Target, a PRC-barrel domain-containing protein: MESSFGKEMLGRIVQDRKGKEVGTLVDFVIDISNGEISDLVIAFGNNLDVSRVSYPSKDGNVFIPSTDVSSFGQVILLKI

Starting binder, a nanobody (VHH): QVQLVESGGGVVQPGRSLRLSCAASGFTSSIIIMGWYRQAPGKQRELVALIFTSDGGTNYADSVKGRFTISRDNSKNTMYLQMNSLKPEDTAVYYCAAIARSLSGRLLLYWGQGTQVTVSS

Predicted complex (target, then binder):
Amino acid sequence: MESSFGKEMLGRIVQDRKGKEVGTLVDFVIDISNGEISDLVIAFGNNLDVSRVSYPSKDGNVFIPSTDVSSFGQVILLKI
Amino acid sequence: QVQLVESGGGVVQPGRSLRLSCAASGFTSSIIIMGWYRQAPGKQRELVALIFTSDGGTNYADSVKGRFTISRDNSKNTMYLQMNSLKPEDTAVYYCAAIARSLSGRLLLYWGQGTQVTVSS
């Protein structure tokens, strides 16, 4: 996993479209084929049932496509 | 065309200050995060400071907290890094970086060319 952008320095809460906390933004994944950021790396907390999400997960993180983000504010809102 | 251009690097004595600038131009996308990285010889590039454009929120690496201040002038699309109480350990090439959101919603990472900061007696 690429933690090159600034692991632990992002730290913003991520919420789904209903306003429920999904977890904390901890990093970005860079797609080496085009140099773009493909995914947000979200450390999920006790509030997320990982079995109910359709996104890949690994090592306590879920990987959400950057295109599924509605807004980048004080809280990161997902379109879902 | 998108450009990030750093300036303000130089050679200074320990304890002195420098102010780095990063001028952003050519962005048609929304910049959501700007930041400063540094890379010292033989070390990995590390994020030093970042600023969220939405609310001006900032975060710093522990090694620079209390000494470095990141700020941004929205009217000039320019980011700054005020570096006080410089130490030899701060010697590095400093890179400006920006994440912008494209029309398709993808996040694009841009880098500047870097500016050398050398802290030496």
């Amino acid at each position: 996993m690429e933690s090159s952008f600034g692991k632990e320095m992002l730290g913003r809460i991520v919420q789904d479209r209903k306003g429920k906390e999904v977890g904390t933004l901890v990093d970005f994944v860079i797609d080496i084929s085009n140099g773009e950021i493909s995914d947000l790396v979200i450390a999920f907390g006790n509030n997320l049932d990982v079995s109910r999400v359709s996104y890949p997960s690994k090592d306590g993180n879920v990987f959400i496509p950057s295109t599924d983000v509605s807004s980048f504010g004080q809280v990161i809102l997902l379109k879902i | 065309q998108v450009q990030l251009v750093e300036s303000g690097g130089g050679v200074v004595q320990p304890g002195r200050s420098l102010r780095l600038s990063c001028a952003a131009s050519g962005f048609t996308s929304s910049i959501i995060i700007m930041g400063w990285y540094r890379q010292a010889p033989g070390k990995q590039r590390e994020l030093v400071a970042l600023i969220f454009t939405s609310d001006g929120g900032t975060n710093y690496a522990d090694s620079v907290k209390g000494r470095f201040t990141i700020s941004r002038d929205n009217s000039k699309n320019t980011m700054y890094l005020q570096m006080n109480s410089l130490k030899p350990e701060d010697t590095a090439v400093y890179y400006c970086a920006a994440i912008a959101r494209s029309l398709s919603g993808r996040l694009l990472l841009y880098w500047g060319q870097g500016t050398q900061v050398t802290v030496s007696s």

The target site combines hydrophobic residues, including Phe5, Met9, Leu10, Ile37 and Phe72, with charged ones such as Arg12 and Glu36. The nanobody meets it with its framework and all three binding loops, CDR1 to CDR3. Numbering is sequential along each chain, with no antibody scheme. Structures and binding changes alike come from a computational model's assessment of each variant's interface, not from measurement.

What does Phe52→Glu, in the binder's CDR2, do to the starting design?

Prediction: It is predicted to diminish binding sharply. Phe52 rests against the target's Leu10 and Arg12, whereas the glutamate candidate cannot be placed reliably. Glutamate could in principle pair with arginine, but that apparently does not make up for losing the ring.

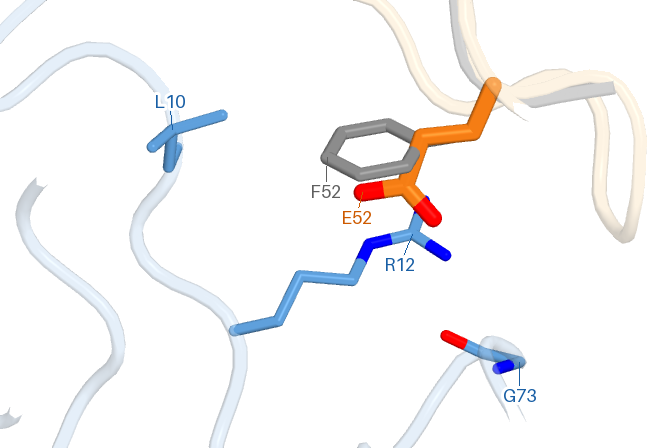
Phe52→Glu laid onto the earlier pose, with the old side chain gray, the new one orange, and target Leu10, Arg12 and Gly73 blue. Each close-up shows one of several predicted models, with close polar atoms joined by dashes; the description keeps to bonds found in a majority of the models.

How does Leu108→Phe fare in CDR3?

Prediction: Predicted affinity rises, making this the best design so far. Both side chains lie against the target's Glu36, so the broader ring may simply cover the same surface more fully.

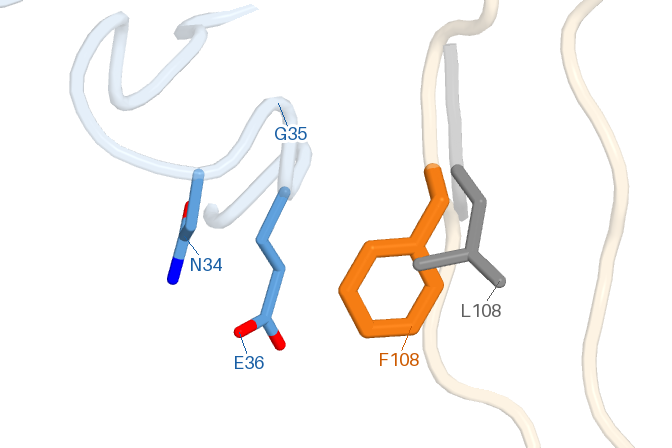
Leu108→Phe beside target Asn34, Gly35 and Glu36.

With Phe108 carried forward, what comes of Gly105→Asn in the same loop?

Prediction: Predicted affinity holds about steady, and Gly105 stays. Glycine only grazes the target's Ser66 and Thr67, while asparagine hydrogen-bonds to the Thr67 backbone. That bond may merely replace one to water.

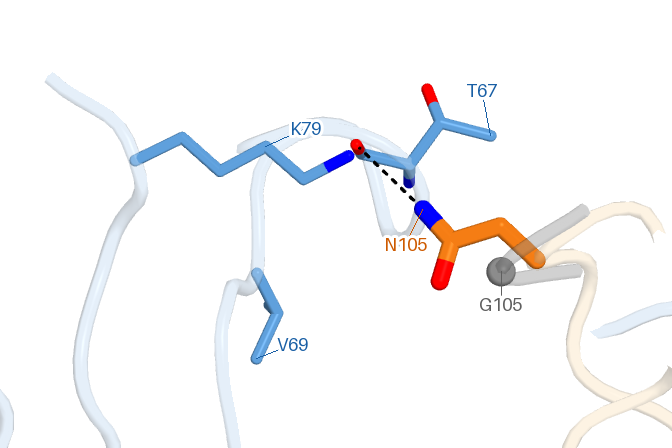
Gly105→Asn near target Thr67, Val69 and Lys79.

What happens with Leu50→Lys in CDR2?

Prediction: Predicted affinity falls steeply. Leucine sits against the target's Met9, but lysine turns to its Glu8, bonding to the backbone. The binder's Leu47 also loses target Gly6 and Met9, suggesting that the charge disrupts a shared hydrophobic patch.

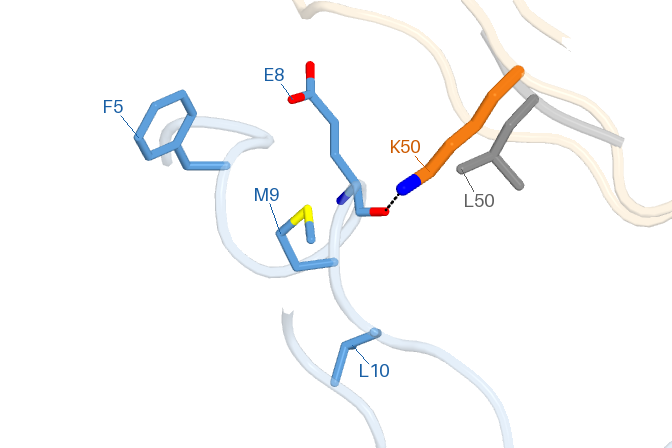
Leu50→Lys among target Phe5, Glu8, Met9 and Leu10.

How does the interface respond to Phe52→Asp?

Prediction: This candidate is predicted to diminish binding greatly. Aspartate forms a salt bridge with the target's Arg12 and hydrogen-bonds to its Gln74, but the Leu10 contact disappears and the binder shifts, its Ile33 leaving target Phe28. The polar gains seem a poor trade for the lost packing.

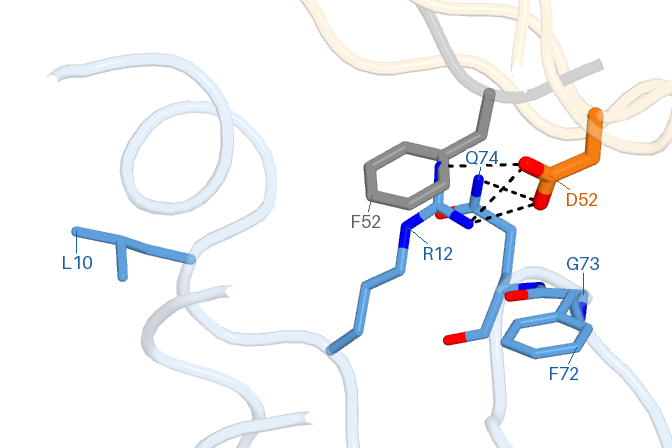
Phe52→Asp with target Leu10, Arg12 and Gln74.

And Phe52→Trp?

Prediction: The mutation is predicted to boost binding and joins the best design so far. Tryptophan keeps contact with the target's Arg12 and reaches its Leu25 and Ile76. The larger ring's coverage probably outweighs the loss of a hydrogen bond from binder Asn59 to the backbone of target Met9.

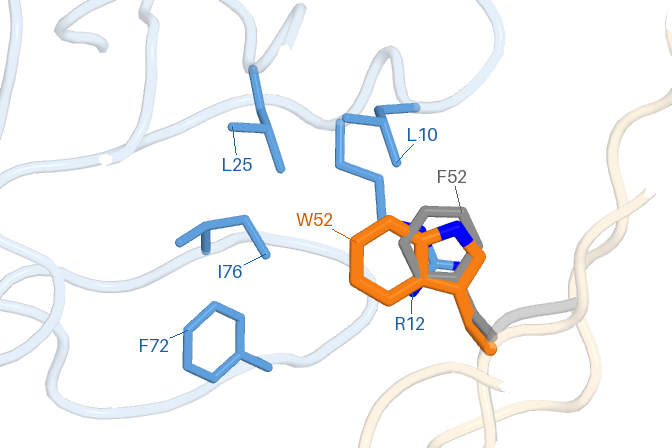
Phe52→Trp amid target Leu10, Arg12, Leu25 and Ile76.

With Trp52 and Phe108 in place, what does Leu107→Val do in CDR3?

Prediction: Modelled binding scarcely changes, so Leu107 remains. Valine touches the same target residues, Ile37, Ser66 and Phe72, and preserves the backbone-to-backbone hydrogen bond with Ile37. A smaller hydrophobic side chain appears sufficient.

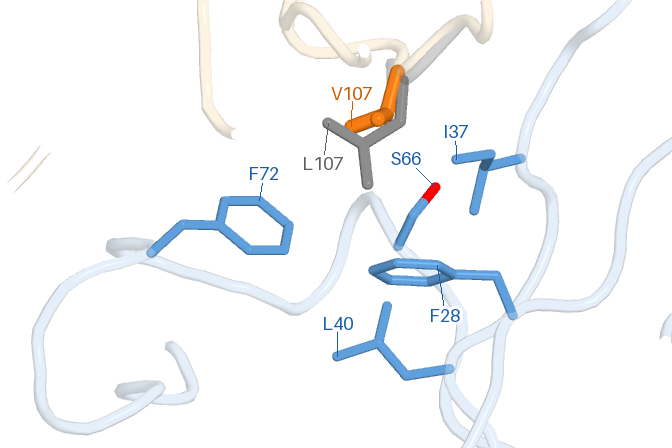
Leu107→Val against target Ile37, Ser66 and Phe72.

What is the effect of Arg101→His, also in CDR3?

Prediction: Predicted affinity stays level, and the mutation is set aside. Histidine still touches the target's Phe72 but gives up arginine's hydrogen bonds to the backbone of target Val69 and Ser70. It also removes a positive charge near target Lys79, so loss and relief may cancel.

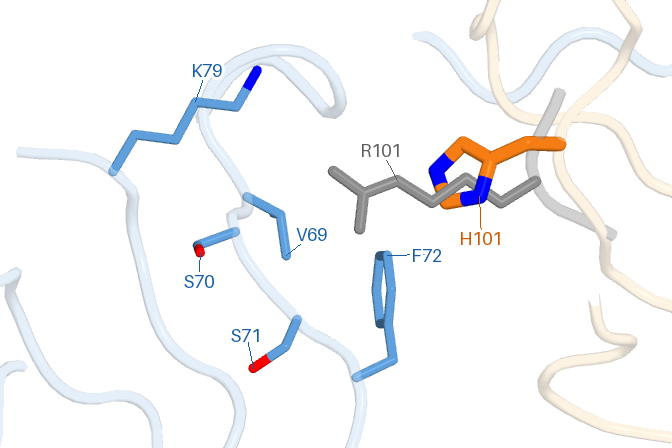
Arg101→His near target Val69, Ser70, Phe72 and Lys79.

What follows from Phe108→Leu, now that the binder carries Trp52?

Prediction: Predicted affinity falls, so Phe108 is kept. Either residue contacts the target's Glu36, leaving the difference unexplained by contacts, but the preference for phenylalanine agrees with the earlier comparison.

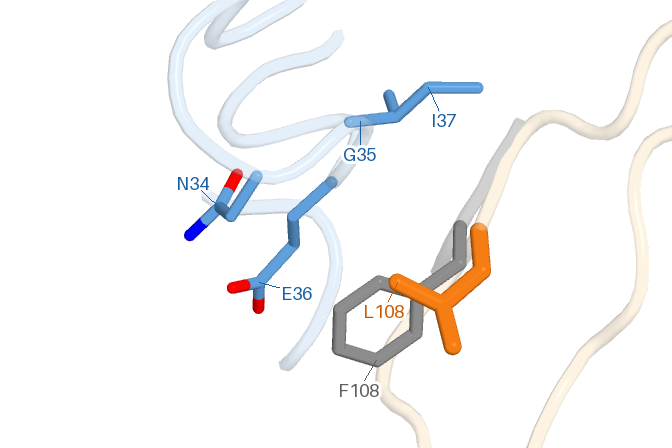
Phe108→Leu alongside target Asn34, Gly35, Glu36 and Ile37.

Where does Arg101→Tyr lead?

Prediction: Binding is predicted to remain much the same, and Arg101 stays. Like histidine, tyrosine keeps the contact with target Phe72 while shedding both the backbone bonds and the charge near target Lys79. Packing against that ring may be this position's main job.

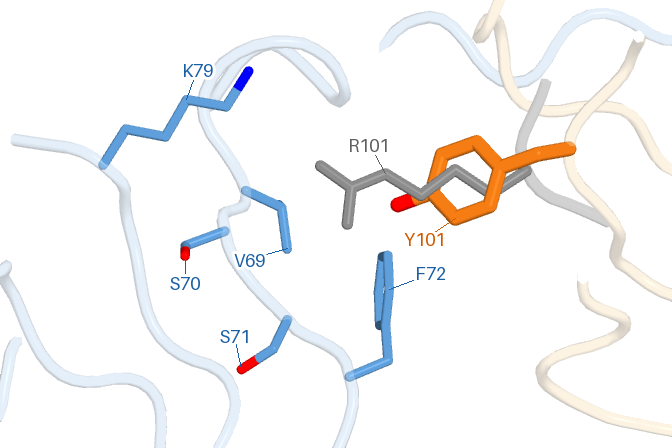
Arg101→Tyr beside target Val69, Ser70, Phe72 and Lys79.

Back in CDR2, how does Asp55→Ile fare?

Prediction: It is predicted to diminish binding severely. Isoleucine still touches the target's Gln74, but cannot reproduce aspartate's hydrogen bond to it or the salt bridge with target Arg12. Binder Trp52 also loses target Ile76. Charge pairing seems important here.

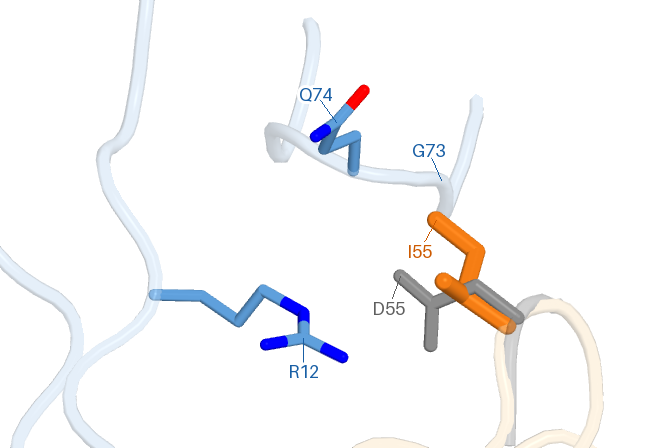
Asp55→Ile with target Arg12, Gly73 and Gln74.

What about Leu107→Arg?

Prediction: Predicted affinity falls. The binder adopts a different pose, in which arginine forms a salt bridge with target Asp27 and its backbone pairs with target Ile30 instead of Ile37. The largely hydrophobic spot that accepts leucine or valine probably cannot house a long, charged side chain.

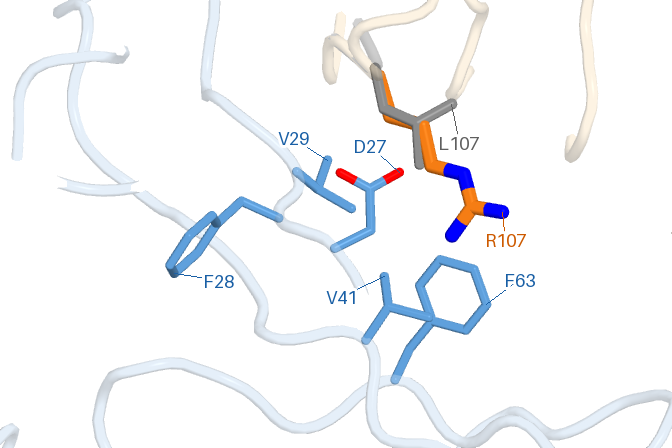
Leu107→Arg, with the old binder laid onto the new pose, near target Asp27, Phe28 and Val29.

How does Trp52→Gln compare with the best design so far?

Prediction: Predicted affinity falls a long way. Tryptophan lies against the target's Arg12, Leu25 and Ile76, while the glutamine candidate yields no trustworthy arrangement. Since glutamine is neutral, the likely problem shared with glutamate and aspartate is the missing aromatic surface.

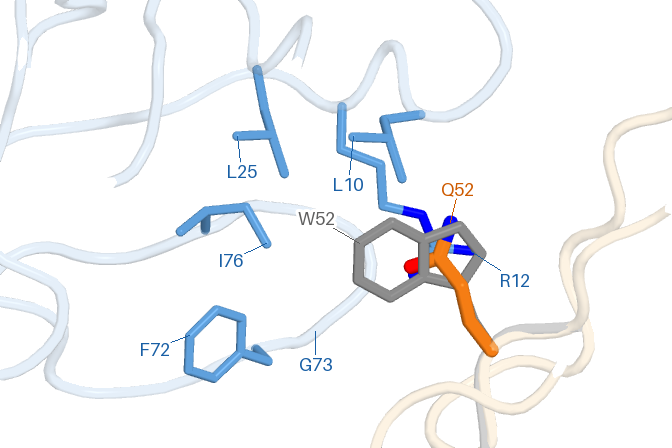
Trp52→Gln laid onto the earlier pose, among target Leu10, Arg12, Leu25 and Ile76.

What does Gly105→His bring?

Prediction: Computed binding is essentially unchanged, and glycine is retained. Histidine hydrogen-bonds to the target's Lys79, whereas glycine hardly reaches the target at all. As with asparagine, an added bond here brings no clear benefit.

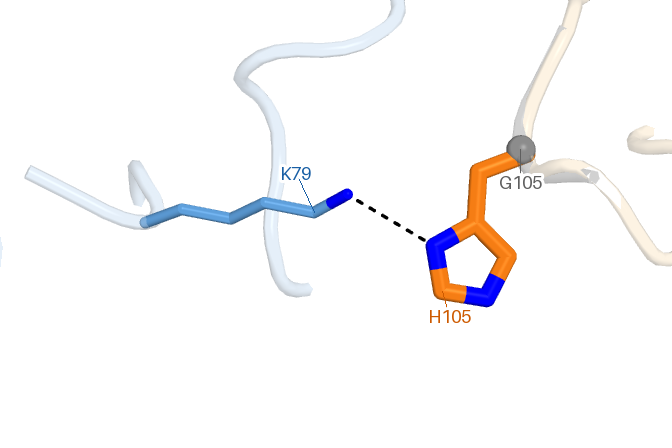
Gly105→His next to target Lys79.

What happens with Ile99→Val, near the start of CDR3?

Prediction: This mutation is predicted to boost binding and enters the best design so far. Valine keeps contact with target Ile37 and trades target Phe28 for Phe5. Binder Leu50 now reaches Phe5 too, and binder Asn59 regains its bond to the backbone of target Met9. Trimming the side chain may let its neighbours settle more snugly.

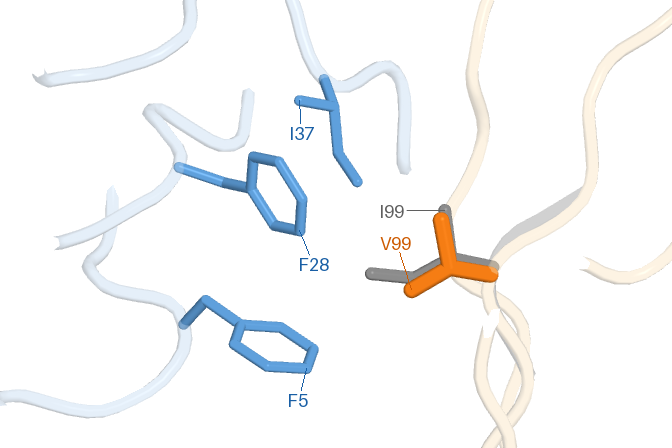
Ile99→Val among target Phe5, Phe28 and Ile37.

With Val99 included, what does Leu50→Arg do?

Prediction: It is predicted to diminish binding, so Leu50 stays. Arginine exchanges leucine's contacts with target Phe5 and Met9 for one with Leu10 and a bond to the Gly6 backbone. Binder Trp52 meanwhile loses target Leu10 and Ile76. As with lysine, a long, charged residue seems to disturb the surrounding packing.

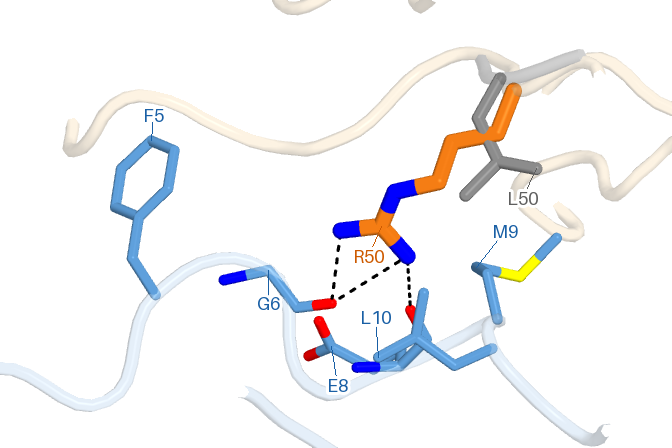
Leu50→Arg beside target Phe5, Gly6, Met9 and Leu10.

The best design overall carries Phe52→Trp + Ile99→Val + Leu108→Phe. Its interface is modelled with confidence, and its predicted binding is far better than the starting design's.

Final sequence: QVQLVESGGGVVQPGRSLRLSCAASGFTSSIIIMGWYRQAPGKQRELVALIWTSDGGTNYADSVKGRFTISRDNSKNTMYLQMNSLKPEDTAVYYCAAVARSLSGRLFLYWGQGTQVTVSS

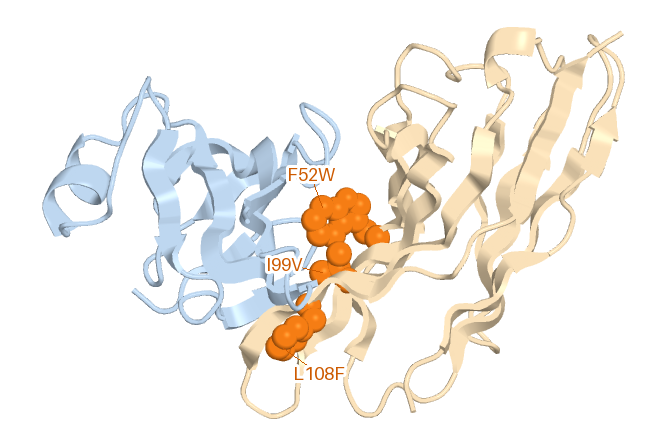
The final complex, with the target pale blue, the binder pale orange, and the side chains that differ from the start as orange spheres.

For this target, the predictions favor hydrophobic coverage supported by a well-placed charge. In CDR2, that means a large aromatic at 52, preferably tryptophan, against target Leu10, Arg12 and Ile76; aspartate at 55 to pair with Arg12; and leucine at 50 over target Phe5 and Met9. The binder's framework Tyr37 and Leu47 also meet that patch, though neither is varied here.

In CDR3, they favor compact valine at 99, phenylalanine at 108 against target Glu36, and leucine or valine at 107, whose backbone pairs with target Ile37. Binder positions 101 and 105 tolerate the substitutions tried without gaining from them. The changes to avoid are polar or acidic replacements for the ring at 52, positive charges at 50 or 107, and a hydrophobic replacement at 55. In these candidates, a new hydrogen bond or salt bridge does not compensate for disrupted hydrophobic packing.